Target, a CopG-like ribbon-helix-helix domain-containing protein from Leptolyngbya sp. 'hensonii': MSMETTRLQLLIPVEIDIQLRVEAARNRQSISQLATAAFITYLSFLEESSNKEPECDLQLLVGDYFETRSKSILKLQGFTELGDCLFLHVDSGVKLPPIPRSMAKSRLRNISDCAWDKPITDLTVEICAS

Starting design, an 88-residue minibinder: SDLDKISARELRRMMRIIFRAIRRRLRRMYKKGELSKKEMKEAENLINAHMKLAKRLIDEAEKNGGSMNKTMKKALKLVKILKDLVFN

A model of the two together, with the target as the first chain:
Amino acid sequence: MSMETTRLQLLIPVEIDIQLRVEAARNRQSISQLATAAFITYLSFLEESSNKEPECDLQLLVGDYFETRSKSILKLQGFTELGDCLFLHVDSGVKLPPIPRSMAKSRLRNISDCAWDKPITDLTVEICAS
Amino acid sequence: SDLDKISARELRRMMRIIFRAIRRRLRRMYKKGELSKKEMKEAENLINAHMKLAKRLIDEAEKNGGSMNKTMKKALKLVKILKDLVFN
């Protein structure tokens, strides 16, 4: 392995800095070793996510809620080994059969992304109105 | 009321009729060129899986003495979801 190293300077919240230093000490690691492992883990996650089909719609995240055209609410609970989506139909409590990712992306609307990028009032109104 | 209960046999027959109608519509869409061969196969697999799930819900309710009317409502919701996934 012939990977070069470089210096990286970051501005992070003080609380995060403290947590990293405590954790590195507990694991008998340098801060650099801990941070490198975390970055590799996250970059591997991003690379795996980018290998999803280039469909036009929303990212499929476990724990997120999705809405069908006729307003059924589905919670994504995971994936099969083949990559098919495992949804729970919230109202009935029934676990649906595996749904292909392409079908989920094209037919379902992610309603949980409002909690991440949209004002809470929009999400609250949508959920409370139902 | 309990006097309007559907039997498991009647519910199974209703589900067969509904799923047969769904399959017939899917085949018509494929014949019209509205679906690729891959899309047709995926939709057929999903229909078959939903039919098996509905049958399992009926079997479990019958075995455990559960409400067949509640089971019918769940099964009809599954059909609604299936149509949303398959037919756009």

The site combines a largely hydrophobic stretch of the target (V94, L96, P97, I99, P100, M103, L108) with polar residues including T68, R69, S70, H89 and R107. Binder helix 2 lies along the hydrophobic stretch, while helix 3 and the C-terminal tail also reach the polar residues. All structures and outcomes come from computational prediction, with no laboratory measurement.

## Design 1: H50→I

The substitution H50→I is predicted to destabilize binding. Both side chains rest on target P97 from helix 2, but neighboring binder L53 loses its contact with that proline. New backbone hydrogen bonds from binder V86 and F87 to target R107 do not compensate. The branched isoleucine may disturb how the helix sits on the proline.

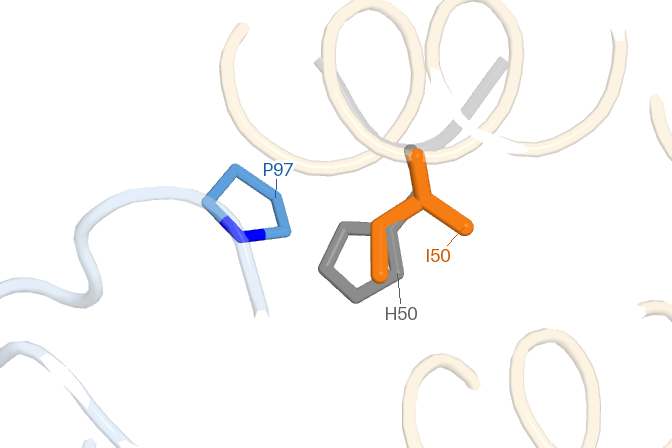
H50→I beside target P97, with the old side chain in gray, the new one in orange and the target in blue. Only one of the repeated predictions is pictured each time, with dashes for its possible hydrogen bonds; only those that persist from model to model count as bonds in the text.

## Design 2: L46→D/D84→L

When L46→D/D84→L is modeled, the complex is strongly destabilized, and the binder cannot be placed reliably. In the running best, L46 packs against target I99 and M103, while D84 hydrogen-bonds to target T68 and S70 and forms a salt bridge with R69. Either burying a charge or removing those polar bonds could be responsible.

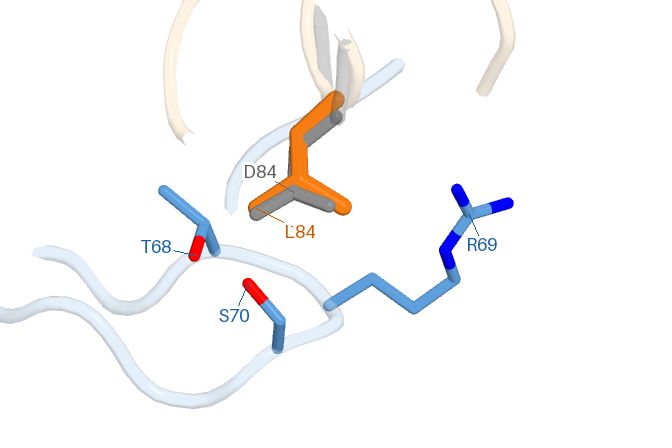
D84→L, overlaid on the earlier pose, with target T68, R69 and S70.

## Design 3: A49→F

Against the running best, A49→F is predicted to be far worse. The small alanine in helix 2 sits directly against target P97, and the variant has no dependable binding mode. There is probably too little room for a phenyl ring.

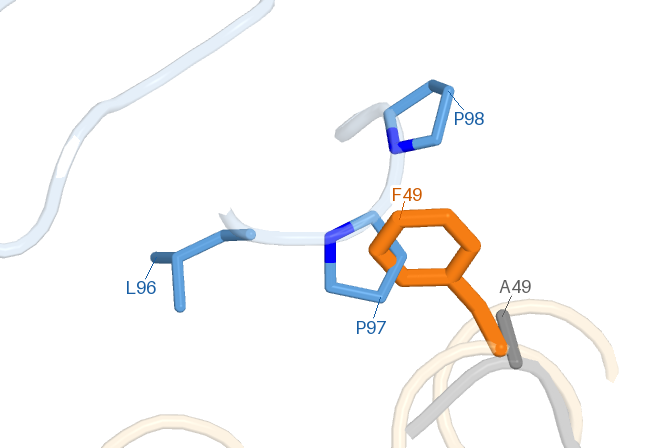
A49→F, superposed on the earlier pose, with target L96, P97 and P98.

## Design 4: I81→M

With I81→M in place, predicted binding is much weaker than for the running best. From helix 3, I81 fits among target S72, H89 and L96; with methionine, the binder's position is uncertain. Both residues are hydrophobic, so the longer, unbranched shape is the likely problem.

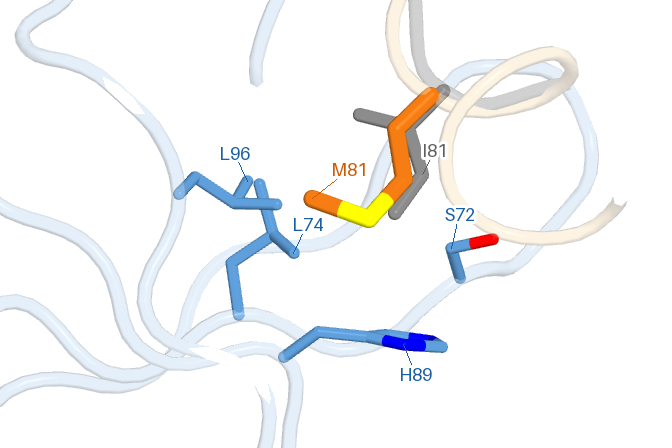
I81→M, overlaid on the earlier pose, with target S72, L74, H89 and L96.

## Design 5: L46→K/I81→V

For L46→K/I81→V, the computed verdict is a large destabilization, with no trustworthy arrangement of the complex. Lysine brings a charge to where leucine met target I99 and M103, and valine shortens the side chain at binder position 81. The charge is a plausible cause, but this design does not separate the two.

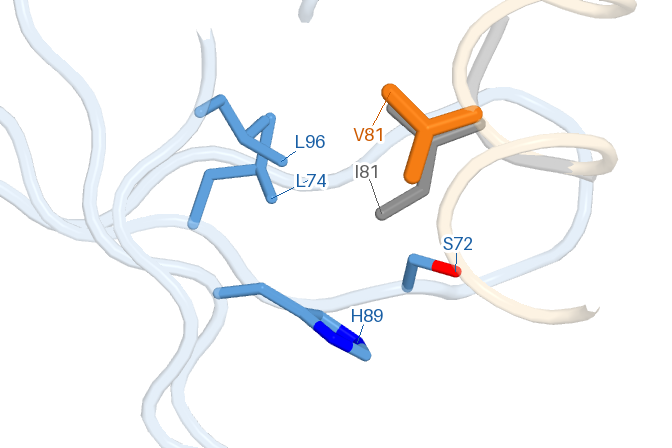
I81→V, placed on the earlier pose, with target S72, L74, H89 and L96.

## Design 6: D84→Y/N88→D

Modeling D84→Y/N88→D gives a much less stable complex whose geometry is unresolved. A bulky ring replaces the carboxylate that engaged target T68, R69 and S70, and the tail gives up the amide at N88, a hydrogen-bonding partner of target R107. Either change may contribute.

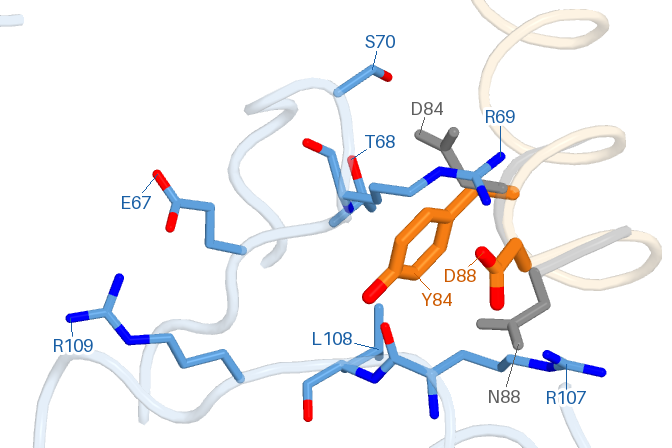
D84→Y/N88→D, overlaid on the earlier pose, near target T68, R69, S70 and R107.

## Design 7: N88→Q

Relative to the running best, N88→Q is computed to be equivalent, and it is not kept. The terminal residue retains its backbone hydrogen bond to target R69 but stops packing and hydrogen-bonding with target R107, which suggests that those contacts add little.

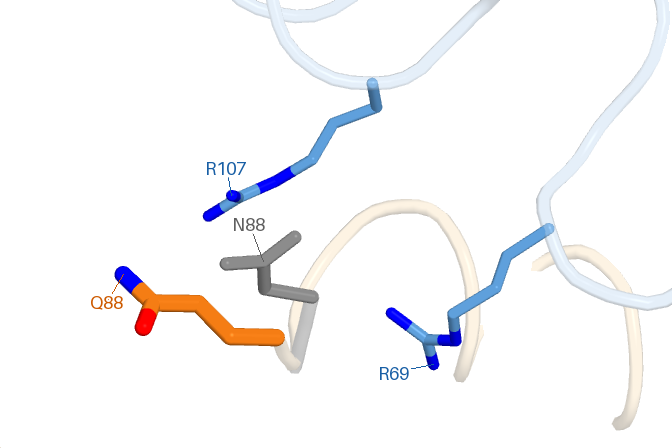
N88→Q with target R69 and R107.

## Design 8: F87→A/N88→D

With F87→A/N88→D, binding is expected to be weaker than for the running best, still the starting design. F87 only grazes target R69 and R107, whereas A87 makes a backbone hydrogen bond to R107. D88 keeps the backbone bond to target R69 and loses the R107 contacts. Design 7 loses those without penalty, so the contacts do not readily explain the decline.

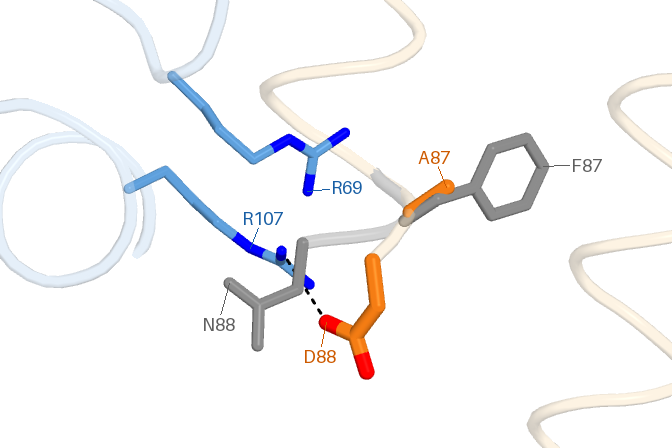
F87→A/N88→D with target R69 and R107.

## Design 9: K74→I

The substitution K74→I is predicted to stabilize binding, and this design becomes the running best. The helix 3 lysine scarcely reaches target S92 and V94, while isoleucine packs against S92. Binder I81 loses its contact with target L96. A compact, uncharged side chain probably settles against this target loop more readily than a flexible lysine.

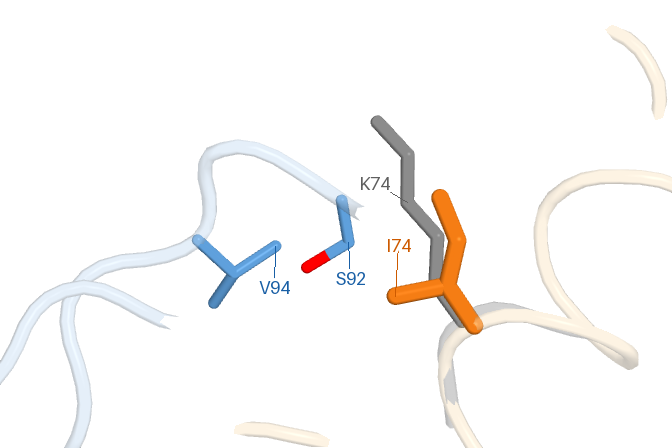
Binder K74→I with target S92 and V94.

## Design 10: V86→L

When V86→L is modeled on the new running best, the complex is essentially unaffected, and valine stays. This position at the end of helix 3 goes from marginal contact with target R107 to a backbone hydrogen bond with it, to no evident benefit.

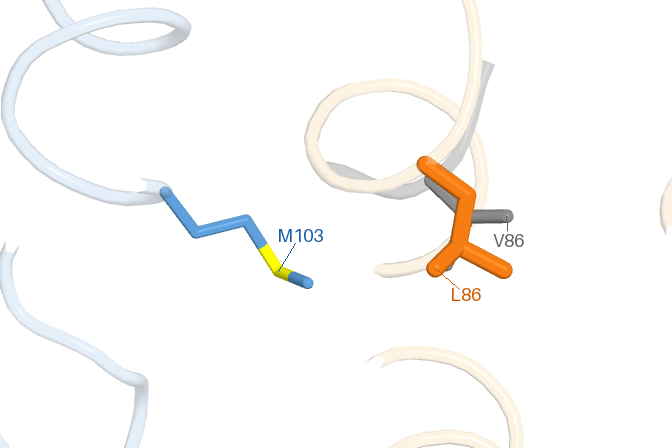
V86→L with target M103.

## Design 11: I81→R/L85→M

Compared with the running best, I81→R/L85→M is predicted to be far worse, with no reliable placement. Beforehand, I81 contacts target T68, S72, L74 and H89, and L85 nestles among target I99, M103 and L108. A long, charged arginine probably fits poorly, though methionine may also disturb the hydrophobic cluster.

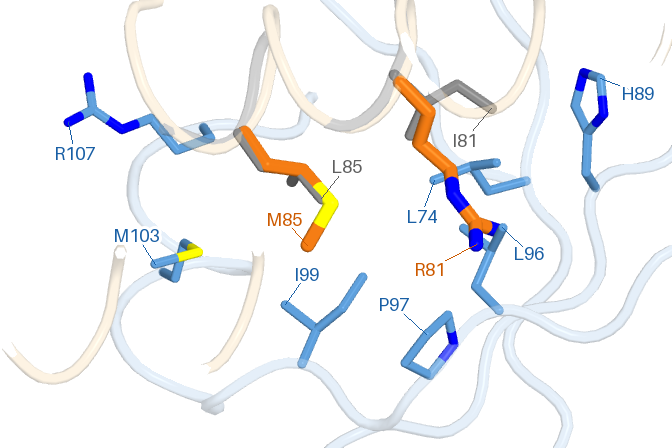
I81→R/L85→M, superposed on the earlier pose, near target L74, H89, L96, I99 and M103.

## Design 12: E42→D

With E42→D in place, predicted binding is about the same as for the running best, which is retained. The shorter acid in helix 2 still lies against target P100. Two tail hydrogen bonds, from the F87 backbone to target R69 and from N88 to target R107, disappear at no apparent cost.

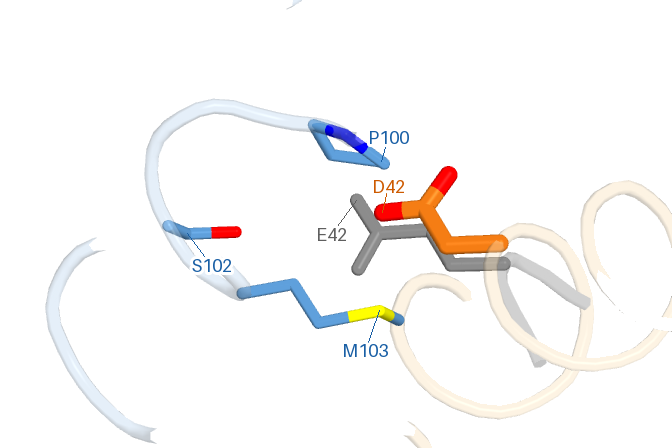
E42→D with target P100, S102 and M103.

## Design 13: I81→V/F87→G

For I81→V/F87→G, the computed effect is stabilizing, and both substitutions join K74→I in the running best. Of the isoleucine's partners, V81 keeps only target L74. G87 loses the backbone hydrogen bond to target R69 and merely brushes R107, and binder N88 loses its hydrogen bond to R107.

Along helix 3, however, K77 gains packing with target D91, L78 with target H89, and K80 gains a hydrogen bond to the target S70 backbone. The smaller valine may let the helix seat better, or glycine may relax the tail; neither is tested alone. Since valine is accommodated here, L46→K becomes the likelier cause of the loss in design 5.

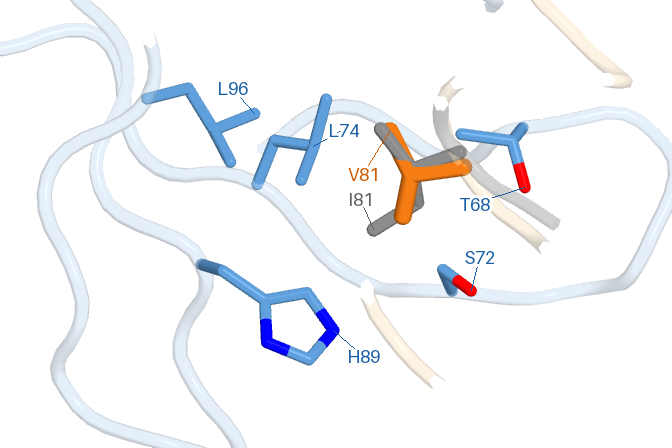
I81→V with target T68, S72, L74, H89 and L96.

## Design 14: E42→N/D84→W

When E42→N/D84→W is modeled, the complex is greatly destabilized. N42 preserves the contact with target P100. W84 packs against target T68, R69 and R107 and hydrogen-bonds to R107, but the aspartate's bonds to T68 and S70 are gone. Binder K80 also lets go of target S70, and L85 loses its backbone bond to target R107. This points to D84→W as the probable cause, although it is not isolated.

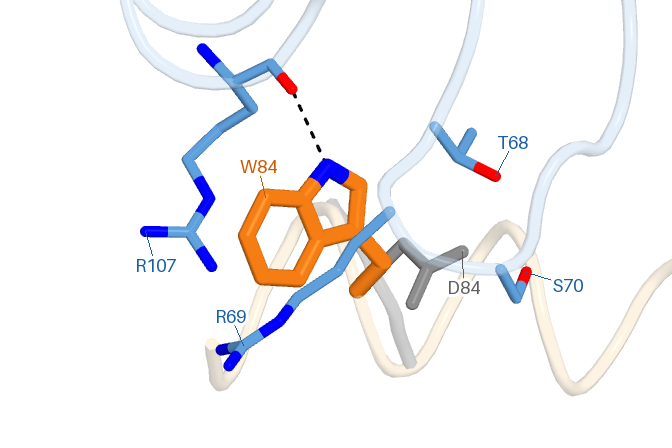
D84→W with target T68, R69, S70 and R107.

## Design 15: R25→E/V86→L

Against the running best, R25→E/V86→L is predicted to be equivalent and is not carried forward. Position 25 in helix 1 makes no persistent target contact with either charge, and position 86 remains at the fringe of target R107. Binder K80 loses its hydrogen bond to the target S70 backbone without a clear penalty.

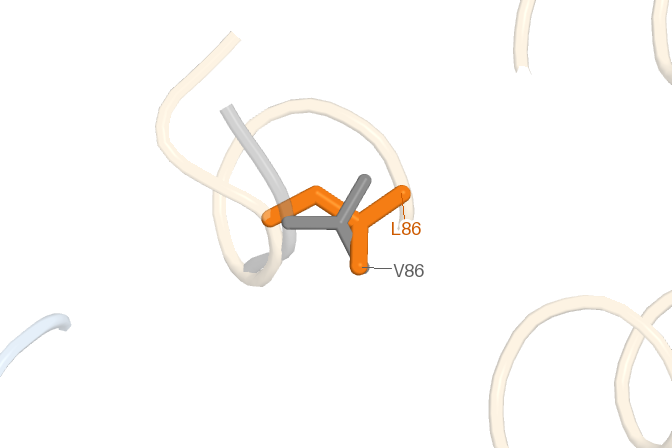
V86→L, with no target residue close enough to be drawn.

## Design 16: D2→N

With D2→N, binding is expected to match the running best, which stays unchanged. This residue in the N-terminal loop has no lasting contact with the target in either form, consistent with its charge mattering little.

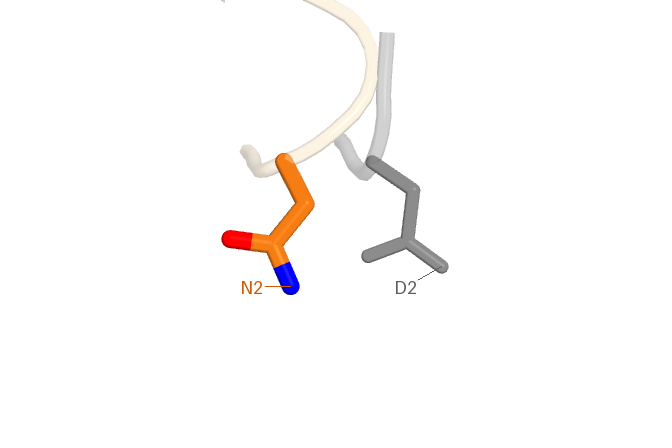
D2→N, with no target residue near enough to show.

## Overall design and target preferences

The overall best design carries K74→I/I81→V/F87→G and is predicted to bind better than the start, with a confidently modeled interface: SDLDKISARELRRMMRIIFRAIRRRLRRMYKKGELSKKEMKEAENLINAHMKLAKRLIDEAEKNGGSMNKTMKIALKLVKVLKDLVGN

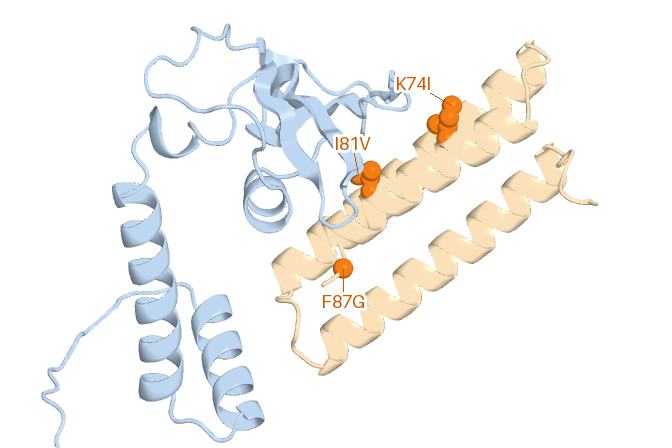
The final complex, with the target in pale blue, the binder in pale orange and the substituted side chains as orange spheres.

The predictions favor a binder whose helix 2 covers the target's hydrophobic stretch, with leucine at 46 against target M103, a small alanine at 49 and histidine at 50 against target P97, and leucine at 53 against target V94 and P97.

On helix 3, they favor isoleucine at 74 beside target S92, leucine at 78 on target H89 and V94, a β-branched valine or isoleucine at 81 near target L74, and leucine at 85 among target I99, M103 and L108. The polar anchor appears to be aspartate at 84, bonded to target T68 and S70, although it is only ever replaced alongside another residue. Binder K77 forms a salt bridge with target D91 and K80 meets target S70; like L53 and L78, these lysines are supported by modeled contacts alone.

The predictions disfavor bulk at binder position 49, isoleucine at 50 and methionine at 81. Paired substitutions also argue against charge at 46, arginine at 81, hydrophobic or aromatic residues at 84, and the combination F87→A/N88→D. Positions 2, 25, 42 and 86 appear more forgiving, and extra hydrogen bonds to target R107 bring no consistent predicted gain.